# Mutational analysis of an antibody Fv against a Corynebacterium helix-turn-helix protein

The target is a helix-turn-helix domain-containing protein from Corynebacterium.

Target sequence: MTTYYMTKDVADIFGIQVSDVAYWCRAGHLKAMPRTSPGQPWRIPKSEVERLAEEGLPPSRRTLERP

Starting Fv, numbered sequentially along each chain: VH: EVQLQESGPGLAKPSQTLSLTCSVTGSSITSGLWNWIRKFPGNKLEYMGYIDYDGDTYYNPSLKSQISITRDTSKNHYYLQLNSVTTEDTATYYCARGQIGSGPFQVWGTGTTVTVSS VL: DIVLTQSPASLPVSLGQRATISCRASKSVDYYGLNFLHWYQQKPGQPPKPLIYLASLLASGVPARFSGSGSGTDFTLNIHPVEEEDAATYYCQHAMQTPPTFGGGTKLEIK

A model of the two together, with the target as the first chain:
Amino acid sequence: MTTYYMTKDVADIFGIQVSDVAYWCRAGHLKAMPRTSPGQPWRIPKSEVERLAEEGLPPSRRTLERP
Amino acid sequence: EVQLQESGPGLAKPSQTLSLTCSVTGSSITSGLWNWIRKFPGNKLEYMGYIDYDGDTYYNPSLKSQISITRDTSKNHYYLQLNSVTTEDTATYYCARGQIGSGPFQVWGTGTTVTVSS
Amino acid sequence: DIVLTQSPASLPVSLGQRATISCRASKSVDYYGLNFLHWYQQKPGQPPKPLIYLASLLASGVPARFSGSGSGTDFTLNIHPVEEEDAATYYCQHAMQTPPTFGGGTKLEIK
Repeated sequence: MTTYYMTKDVADIFGIQVSDVAYWCRAGHLKAMPRTSPGQPWRIPKSEVERLAEEGLPPSRRTLERP
Repeated sequence: EVQLQESGPGLAKPSQTLSLTCSVTGSSITSGLWNWIRKFPGNKLEYMGYIDYDGDTYYNPSLKSQISITRDTSKNHYYLQLNSVTTEDTATYYCARGQIGSGPFQVWGTGTTVTVSS
Repeated sequence: DIVLTQSPASLPVSLGQRATISCRASKSVDYYGLNFLHWYQQKPGQPPKPLIYLASLLASGVPARFSGSGSGTDFTLNIHPVEEEDAATYYCQHAMQTPPTFGGGTKLEIK
């Protein structure tokens, strides 16, 4: 059980582009964990992913590939 | 607040093309995924397809030879067209906003009932 | 397609009692530890209304007497205590893959 996801995980979860997830973190639309150094990947709490699922995603290009 | 409203003919004859309109207020249709879902007599629900913010579509494979979804962004409307309908297409048709690989369909129209009969 | 099998089809229940509705999926709906299984309530003449999303999370404005549980393929909606306004048909729906599909529905009736 994870307490957070990486941007690539969130993108894979919703079938969207990693760049959209990263932008949402930078812009404050996703409340990611604080980064302690430049270049660290964003870490997104599971609660934020659950919030997006309920509230709906902003426009994004779909890449739906799930097993 | 986002609101959706379906409109359509109420009655259609077998072999005709069924055309329905979803009128959307409170949000631009260029900012989400816009779906069609129908409920048959007997209460079974079937997902039909979507049109996204770029105008790209997905259709349920069970309907792929019949279905077309289009939009008019200037009217903020999107449309369902079903070709060559049969009595099996008698249903209440809903438009709904939501992303199919994500949470639930958040906002639905009130539905419009179409009966296909001779 | 993933098939969702709901039981029972009809559920009579007395006010104040517990209602338990089952949804079983033909394939797992778990992805990255999230279960892509949602519950809706539908009253006559109204569209479906979200109740529970991601198996266990209450949708906005839904009373705490509704709860969801389960993972993978086996899911449950609970209503306790049942109130008069809960008379409705309840549907599960998966969002694991395309196309999304719905369960056959459970009609809750107040005795």

Every structure and binding outcome described here is computed rather than measured.

## Step 1. Light-chain position 32

The first mutation is Y to D at position 32, in light-chain CDR-L1. The tyrosine lies against target Y5, D9, D12 and I13, hydrogen-bonding to D12 and, through its backbone, to Y5. The variant is predicted to bind far worse than the starting design, which remains the running best. No reliable pose emerges. Aspartate probably fails both by removing a broad ring and by bringing negative charge near D9 and D12.

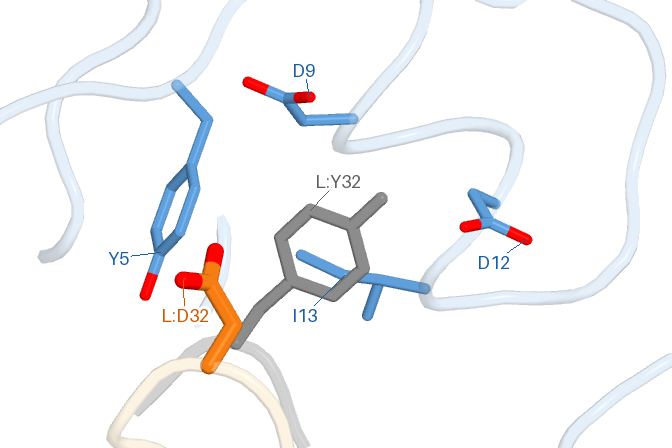
Light-chain Y to D at position 32, overlaid on the earlier pose beside target Y5, D9, D12 and I13, with the old side chain gray, the new one orange and target residues blue. Only one of the repeated predictions is pictured each time, with dashes for its possible hydrogen bonds; a bond that most other predictions lack is treated as absent in the text.

## Step 2. Light-chain position 54

Light-chain L54, in CDR-L2, rests on target E50 and A53. With L to V at position 54, the modelled interaction gets much weaker. The binding pose becomes uncertain, perhaps because the shorter valine cannot reach the helix surface that leucine covers.

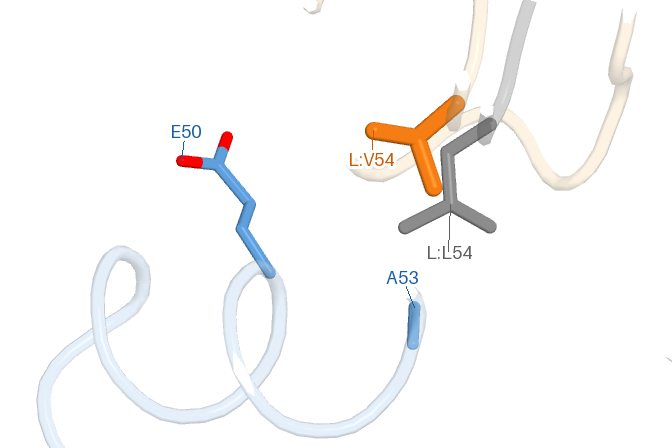
Light-chain L to V at position 54, with target E50 and A53.

## Step 3. Light-chain position 34

The mutation L to H at position 34 replaces a light-chain CDR-L1 leucine nestled against target Y5, I13 and K46. Predicted binding is far worse, and the Fv cannot be placed reliably. A rigid, polar ring plausibly suits these largely nonpolar surfaces less well than leucine.

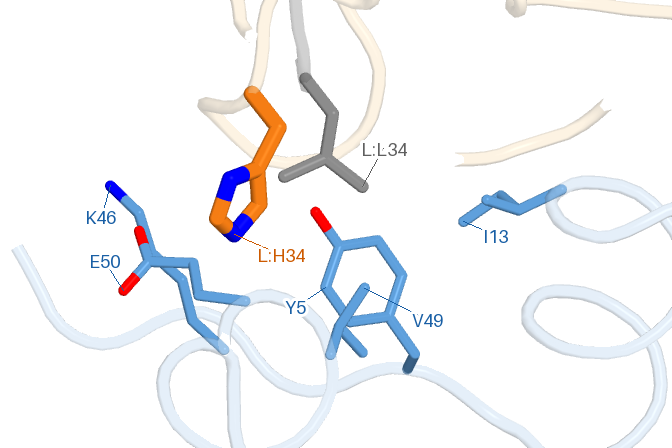
Light-chain L to H at position 34, with target Y5, I13, K46, V49 and E50.

## Step 4. Heavy-chain 106 and light-chain 33

This step pairs heavy-chain Q to K at position 106 (CDR-H3) with light-chain G to D at position 33 (CDR-L1). The glutamine grazes target E54, and the glycine backbone hydrogen-bonds to target K46. The modelled interaction gets much stronger, and the variant becomes the running best.

Light-chain D33 keeps the backbone bond, adds a salt bridge to K46, and hydrogen-bonds to the side chain and backbone of target T2. Heavy-chain K106 lightly contacts target E54 and E55. Light-chain S60 gains a side-chain hydrogen bond to E54, while light-chain Y31 loses its packing against target D12. Both mutations place a charge near its opposite, which likely helps, but their contributions cannot be separated.

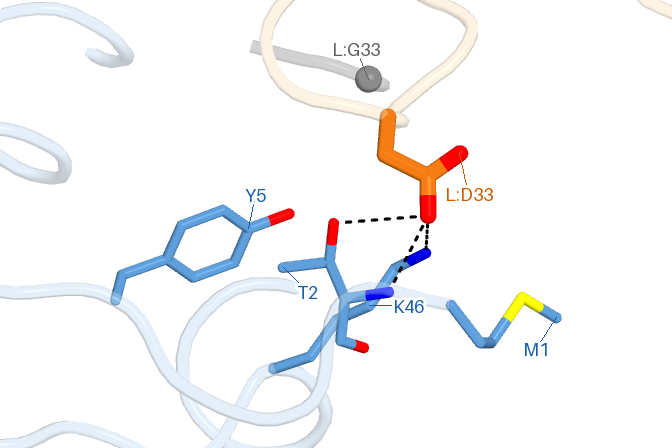
Light-chain G to D at position 33, with target M1, T2, Y5 and K46.

## Step 5. Light-chain positions 53 and 60

The light chain receives Y to F at position 53 (framework) and S to I at position 60 (CDR-L2). The tyrosine leans on target E54, to which the serine hydrogen-bonds through both backbone and side chain. The pair is predicted to bind worse than the running best.

Both new residues contact E54, and heavy-chain S102 gains contact with target A53, but only the backbone bond survives at position 60. Removing hydroxyls beside a carboxylate may explain the decline.

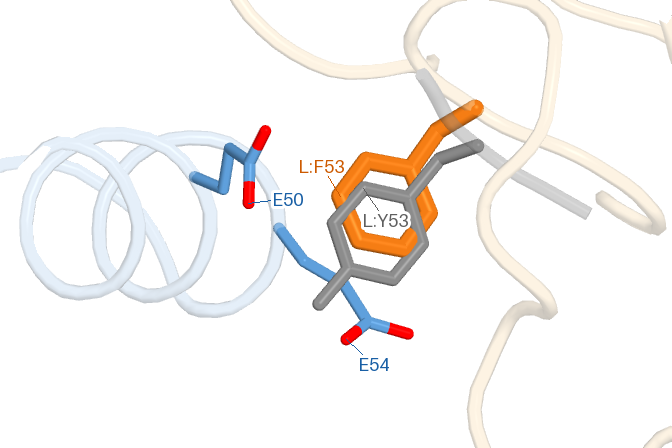
Light-chain Y to F at position 53, with target E50 and E54.

## Step 6. Light-chain positions 33 and 54

Here the light chain takes D to W at position 33 and L to R at position 54. The aspartate bonds to target T2 and K46, and the leucine rests on target E50. The modelled interaction weakens sharply, leaving no dependable pose. Tryptophan cannot form the salt bridge, and arginine may fit leucine's place poorly despite the nearby glutamate. Either could be responsible.

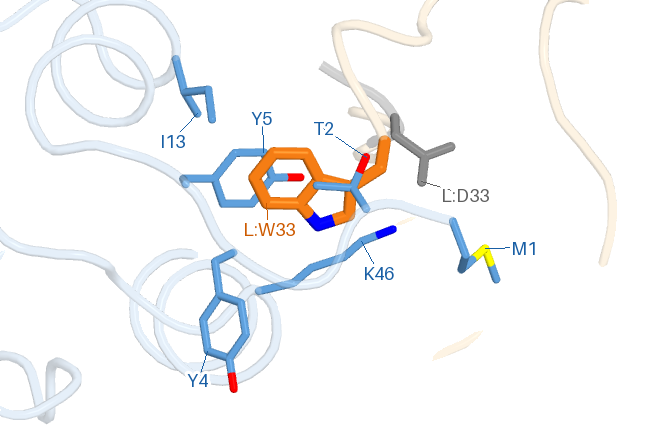
Light-chain D to W at position 33, overlaid on the earlier pose near target T2, Y5 and K46.

## Step 7. The heavy-chain CDRs and light-chain 31

The heavy-chain mutations are S to E at position 31, D to R at position 54 and Q to V at position 99, joined by light-chain Y to F at position 31. Heavy-chain S31 brushes target P59, D54 has no lasting contact, and Q99 touches target L57 and hydrogen-bonds to the target F14 backbone. The light-chain tyrosine contacts target I13. Predicted binding is worse.

The pose shifts, with heavy-chain V99 meeting target G56, E31 skimming target P59 and T63, and R54 still making no lasting contact. Light-chain F31 and F36 lie against I13. The F14 bond disappears, as does a backbone bond between heavy-chain G103 and target A53. These losses may matter, but no single mutation can be blamed.

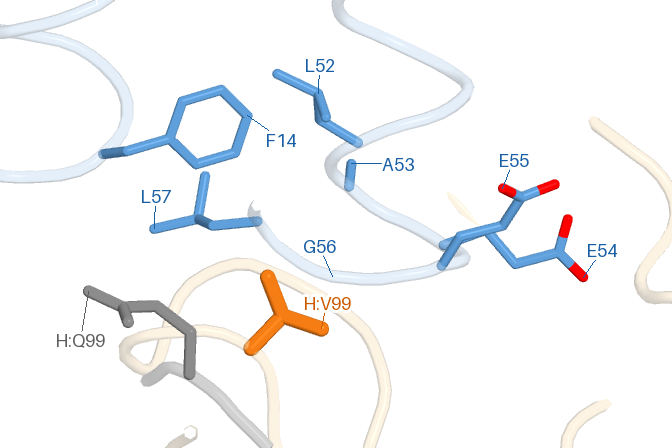
Heavy-chain Q to V at position 99, with target F14 and the stretch from L52 to L57.

## Step 8. Heavy-chain 55 and light-chain 33, 34 and 57

Heavy-chain G to D at position 55 accompanies light-chain D to E at position 33, L to F at position 34 and L to R at position 57. The glycine has no stable target contact. Light-chain D33 bonds to target T2 and K46, L34 touches target Y5, I13 and K46, and L57 touches target E50. This variant is predicted to bind far worse, and its placement is unresolved. Glutamate preserves the charge, so the added bulk in CDR-L1 is one possible cause among several.

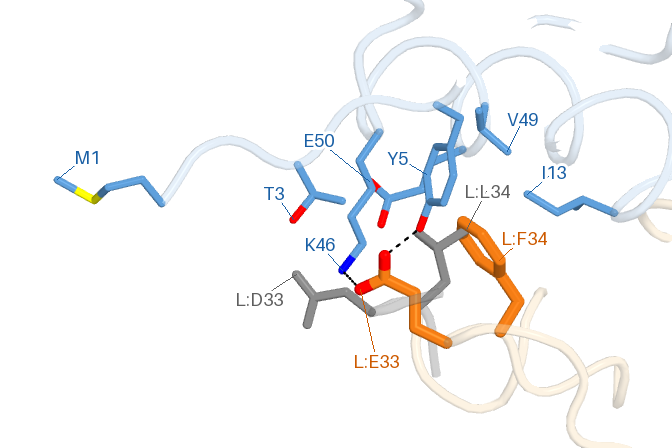
Light-chain L to F at position 34 and D to E at position 33, with target residues including Y5, I13 and K46.

## Step 9. Light-chain position 36

Light-chain F36, in CDR-L1, makes only glancing contact with target I13. After F to V at position 36, the modelled interaction is much weaker and no clear pose remains. So slight a contact does not explain the loss, though the ring may support neighbouring binder residues.

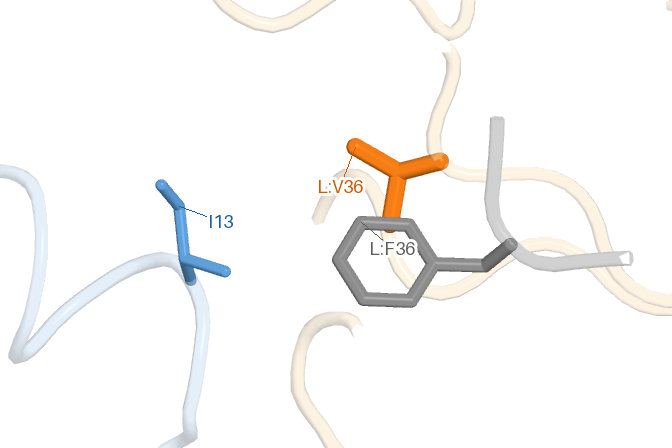
Light-chain F to V at position 36, with target I13.

## Step 10. Heavy-chain 106 and light-chain 32, 33 and 57

Heavy-chain K to Y at position 106 is combined with light-chain Y to L at position 32, D to G at position 33 and L to Y at position 57. The lysine skims target E54 and E55. In the light chain, Y32 covers target Y5, D9, D12 and I13, D33 bonds to target T2 and K46, and L57 meets target E50. Predicted binding falls steeply, with no trustworthy pose. Losing the tyrosine ring and both charges gained in step 4 is a likely explanation.

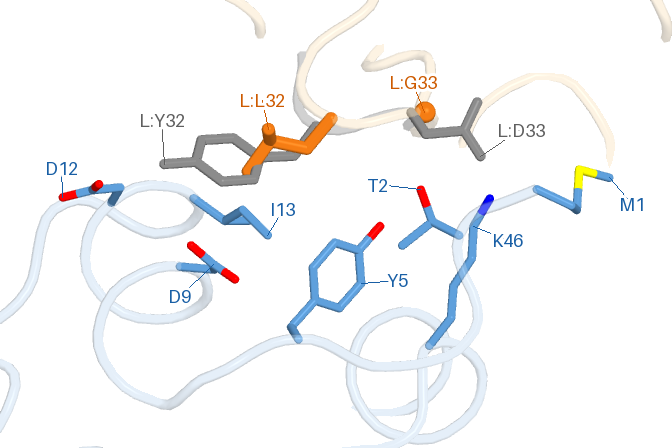
Light-chain Y to L at position 32 and D to G at position 33, overlaid on the earlier pose near target T2, Y5, D9, D12, I13 and K46.

## Step 11. Heavy-chain positions 54, 55, 99 and 106

The heavy chain takes D to I at position 54, G to E at position 55, Q to G at position 99 and K to H at position 106. The first two, in CDR-H2, lack lasting contacts. Q99 engages target F14 and L57, and K106 grazes target E54 and E55. The modelled interaction gets weaker.

Of the new residues, only H106 keeps a contact, lightly touching the same glutamates, and light-chain S60 loses its side-chain bond to E54. The missing glutamine side chain and reduced positive charge may both contribute.

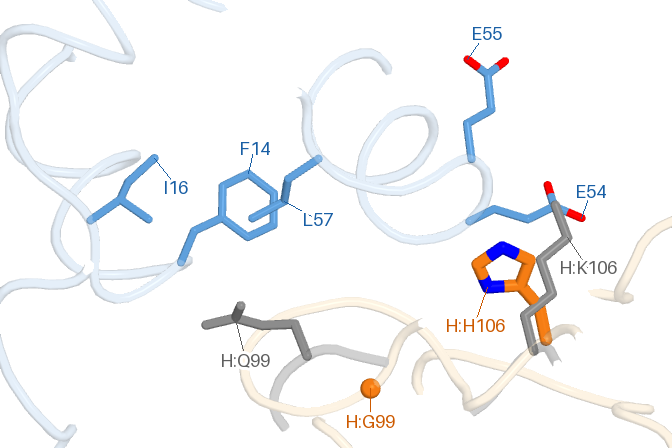
Heavy-chain K to H at position 106 and Q to G at position 99, with target F14, I16, E54, E55 and L57.

## Step 12. Light-chain positions 33 and 60

The light-chain mutations D to T at position 33 and S to G at position 60 replace residues bonded to target T2 and K46, and to target E54, respectively. The design is predicted to bind far worse and has no well-defined pose. Threonine lacks the charge and glycine the hydroxyl, so separate polar anchors are probably weakened at once.

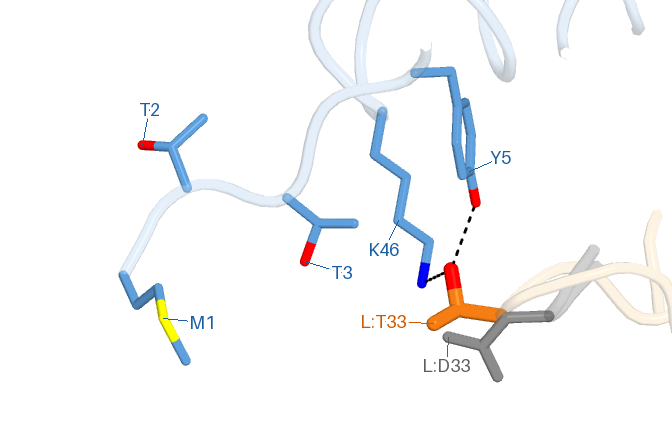
Light-chain D to T at position 33, with target residues including T2, Y5 and K46.

## Step 13. Heavy-chain position 55

The mutation G to L at position 55 alters a heavy-chain CDR-H2 residue with no persistent target contact. Predicted binding is essentially unchanged, and the running best is kept. Leucine makes no persistent contact either, consistent with a position outside the interface.

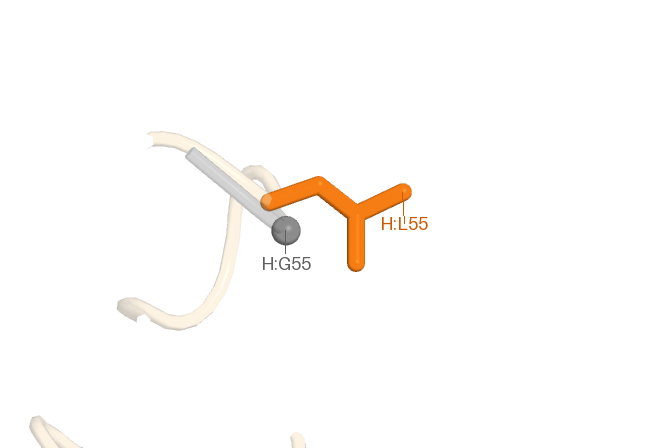
Heavy-chain G to L at position 55, with the old binder overlaid on the new pose and no target residue close enough to draw.

## Step 14. Light-chain position 53

Light-chain Y53 lies against target E54. With Y to I at position 53, the Fv is predicted to bind worse. Isoleucine still touches E54, but light-chain S60 loses its side-chain bond to that residue. The tyrosine may help position the glutamate for its other partners.

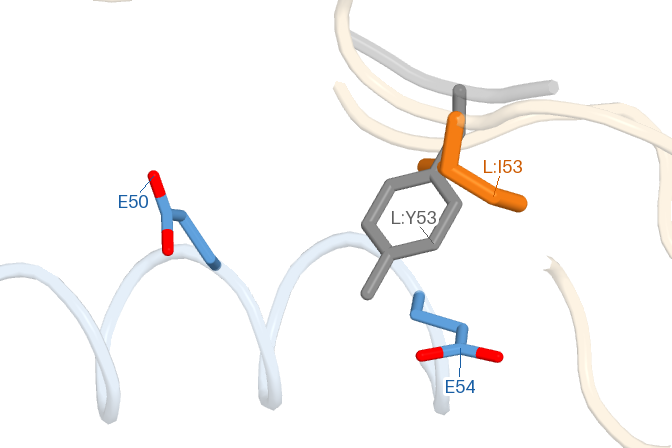
Light-chain Y to I at position 53, with target E50 and E54.

## Step 15. Light-chain positions 36 and 53

The light chain receives F to Y at position 36, which brushes target I13, and Y to M at position 53, which contacts target E54. The modelled interaction becomes much weaker, and the pose is uncertain. Methionine lacks the ring and hydroxyl that seem useful at position 53, although the hydroxyl added at position 36 may also be poorly accommodated.

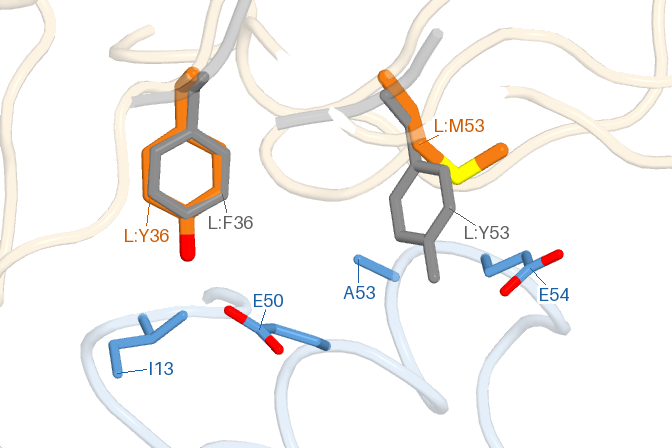
Light-chain Y to M at position 53 and F to Y at position 36, with target I13, E50, A53 and E54.

## Step 16. Heavy-chain 99 and light-chain 32, 33 and 59

Heavy-chain Q to I at position 99 joins light-chain Y to H at position 32, D to G at position 33 and A to V at position 59. The glutamine contacts target F14 and L57, the tyrosine and aspartate hold the patch formed by target T2, Y5, D9, D12, I13 and K46, and the alanine grazes target E54. Predicted binding is far worse, without a reliable pose. The CDR-L1 mutations are the likeliest cause, since every replacement so far at position 32 or of D33 has accompanied a large loss.

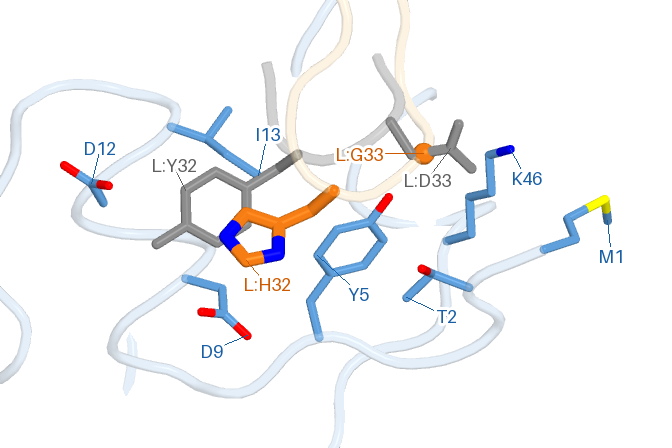
Light-chain Y to H at position 32 and D to G at position 33, with target residues including T2, Y5, D12, I13 and K46.

## Step 17. Light-chain position 59

Light-chain A to V at position 59, in CDR-L2, now appears alone, replacing the alanine at the edge of target E54. The modelled interaction gets stronger, and this variant becomes the running best.

Valine itself still only grazes E54, but heavy-chain K106 now presses against that glutamate, and light-chain Y53 hydrogen-bonds to the target E50 backbone. The benefit therefore seems indirect, perhaps through better seating of neighbouring residues. It also suggests that the loss in step 16 came from the other mutations.

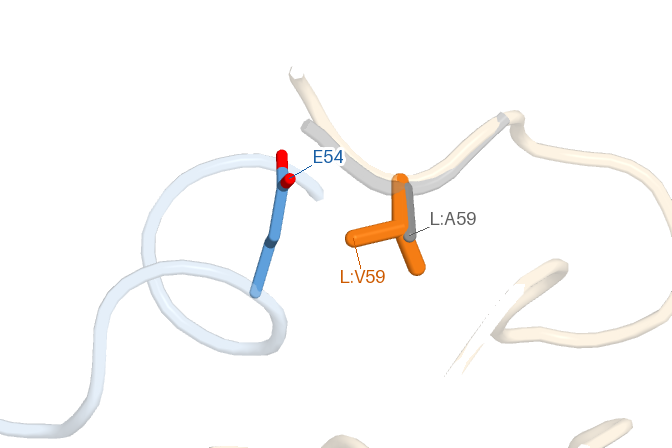
Light-chain A to V at position 59, with target E54.

## Step 18. Heavy-chain 99 and 104 and light-chain 31 and 96

Heavy-chain Q to I at position 99 and P to L at position 104 come with light-chain Y to F at position 31 and M to P at position 96. In the running best, the glutamine touches target L57 and hydrogen-bonds to target R62, while the proline skims target A53. The tyrosine contacts target I13, and the CDR-L3 methionine has no lasting contact. The combination is predicted to bind better and becomes the running best.

The pose shifts. In the heavy chain, I99 lies against target A53, E54 and G56, L104 meets E54, I100 reaches target L57, and S102 touches A53 and hydrogen-bonds to its backbone. Light-chain F31 keeps the I13 contact, and P96 has no lasting one. Heavy-chain S102 leaves target F14, and hydrogen bonds from heavy-chain G103 to A53 and from light-chain Y53 to E54 are lost. Broader nonpolar packing by CDR-H3 plausibly outweighs these losses, though no mutation is isolated.

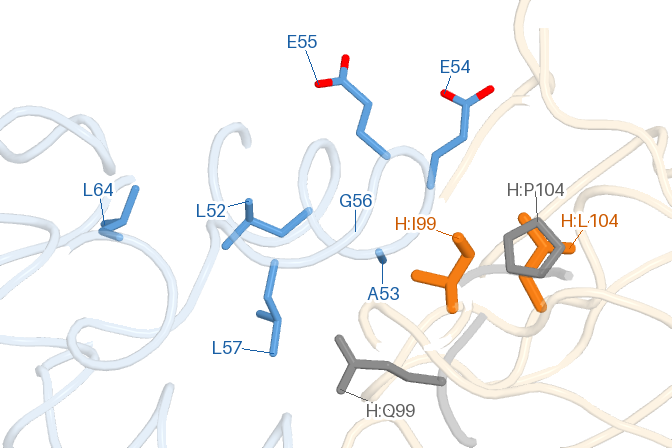
Heavy-chain Q to I at position 99 and P to L at position 104, with target L52 through L57 and L64.

## The best design and the target's preferences

The best design overall carries the mutations of steps 4, 17 and 18. It has a confidently modelled interface and is predicted to bind far better than the starting Fv.

Final sequence: VH: EVQLQESGPGLAKPSQTLSLTCSVTGSSITSGLWNWIRKFPGNKLEYMGYIDYDGDTYYNPSLKSQISITRDTSKNHYYLQLNSVTTEDTATYYCARGIIGSGLFKVWGTGTTVTVSS VL: DIVLTQSPASLPVSLGQRATISCRASKSVDFYDLNFLHWYQQKPGQPPKPLIYLASLLVSGVPARFSGSGSGTDFTLNIHPVEEEDAATYYCQHAPQTPPTFGGGTKLEIK

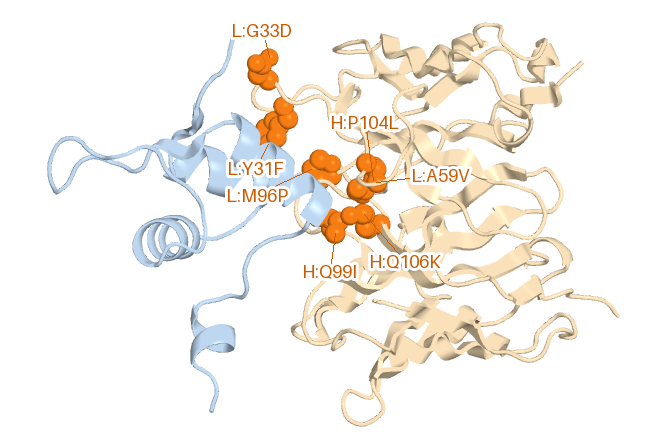
The final complex, with the target pale blue, the binder pale orange and side chains that differ from the start as orange spheres.

At the target patch formed by T2, Y5, D9, D12, I13 and K46, the predictions favor a closely fitted light-chain CDR-L1. Position 32 calls for tyrosine, with its broad ring and hydrogen bond to D12, and position 33 for aspartate, which pairs with K46 and T2. Leucine at 34 and phenylalanine at 36 are best retained, while position 31 covers I13 with either tyrosine or phenylalanine.

Along target E50 to L57, the predictions favor nonpolar packing with polar partners for E54. The light chain supplies leucines at 54 and 57, tyrosine at 53, valine at 59 and a serine hydroxyl at 60. The heavy chain supplies K106, which forms a salt bridge with E54 in the final model, S102 at the A53 backbone, and aliphatic residues at 99, 100 and 104. Support for the heavy-chain mutations and light-chain D33 comes only from combined changes.

The predictions argue against acid at light-chain 32, histidine at 34, smaller side chains at 36, 53 or 54, and removing the polar partners of target K46 and E54. Heavy-chain position 55 shows no sign of contributing to the interface.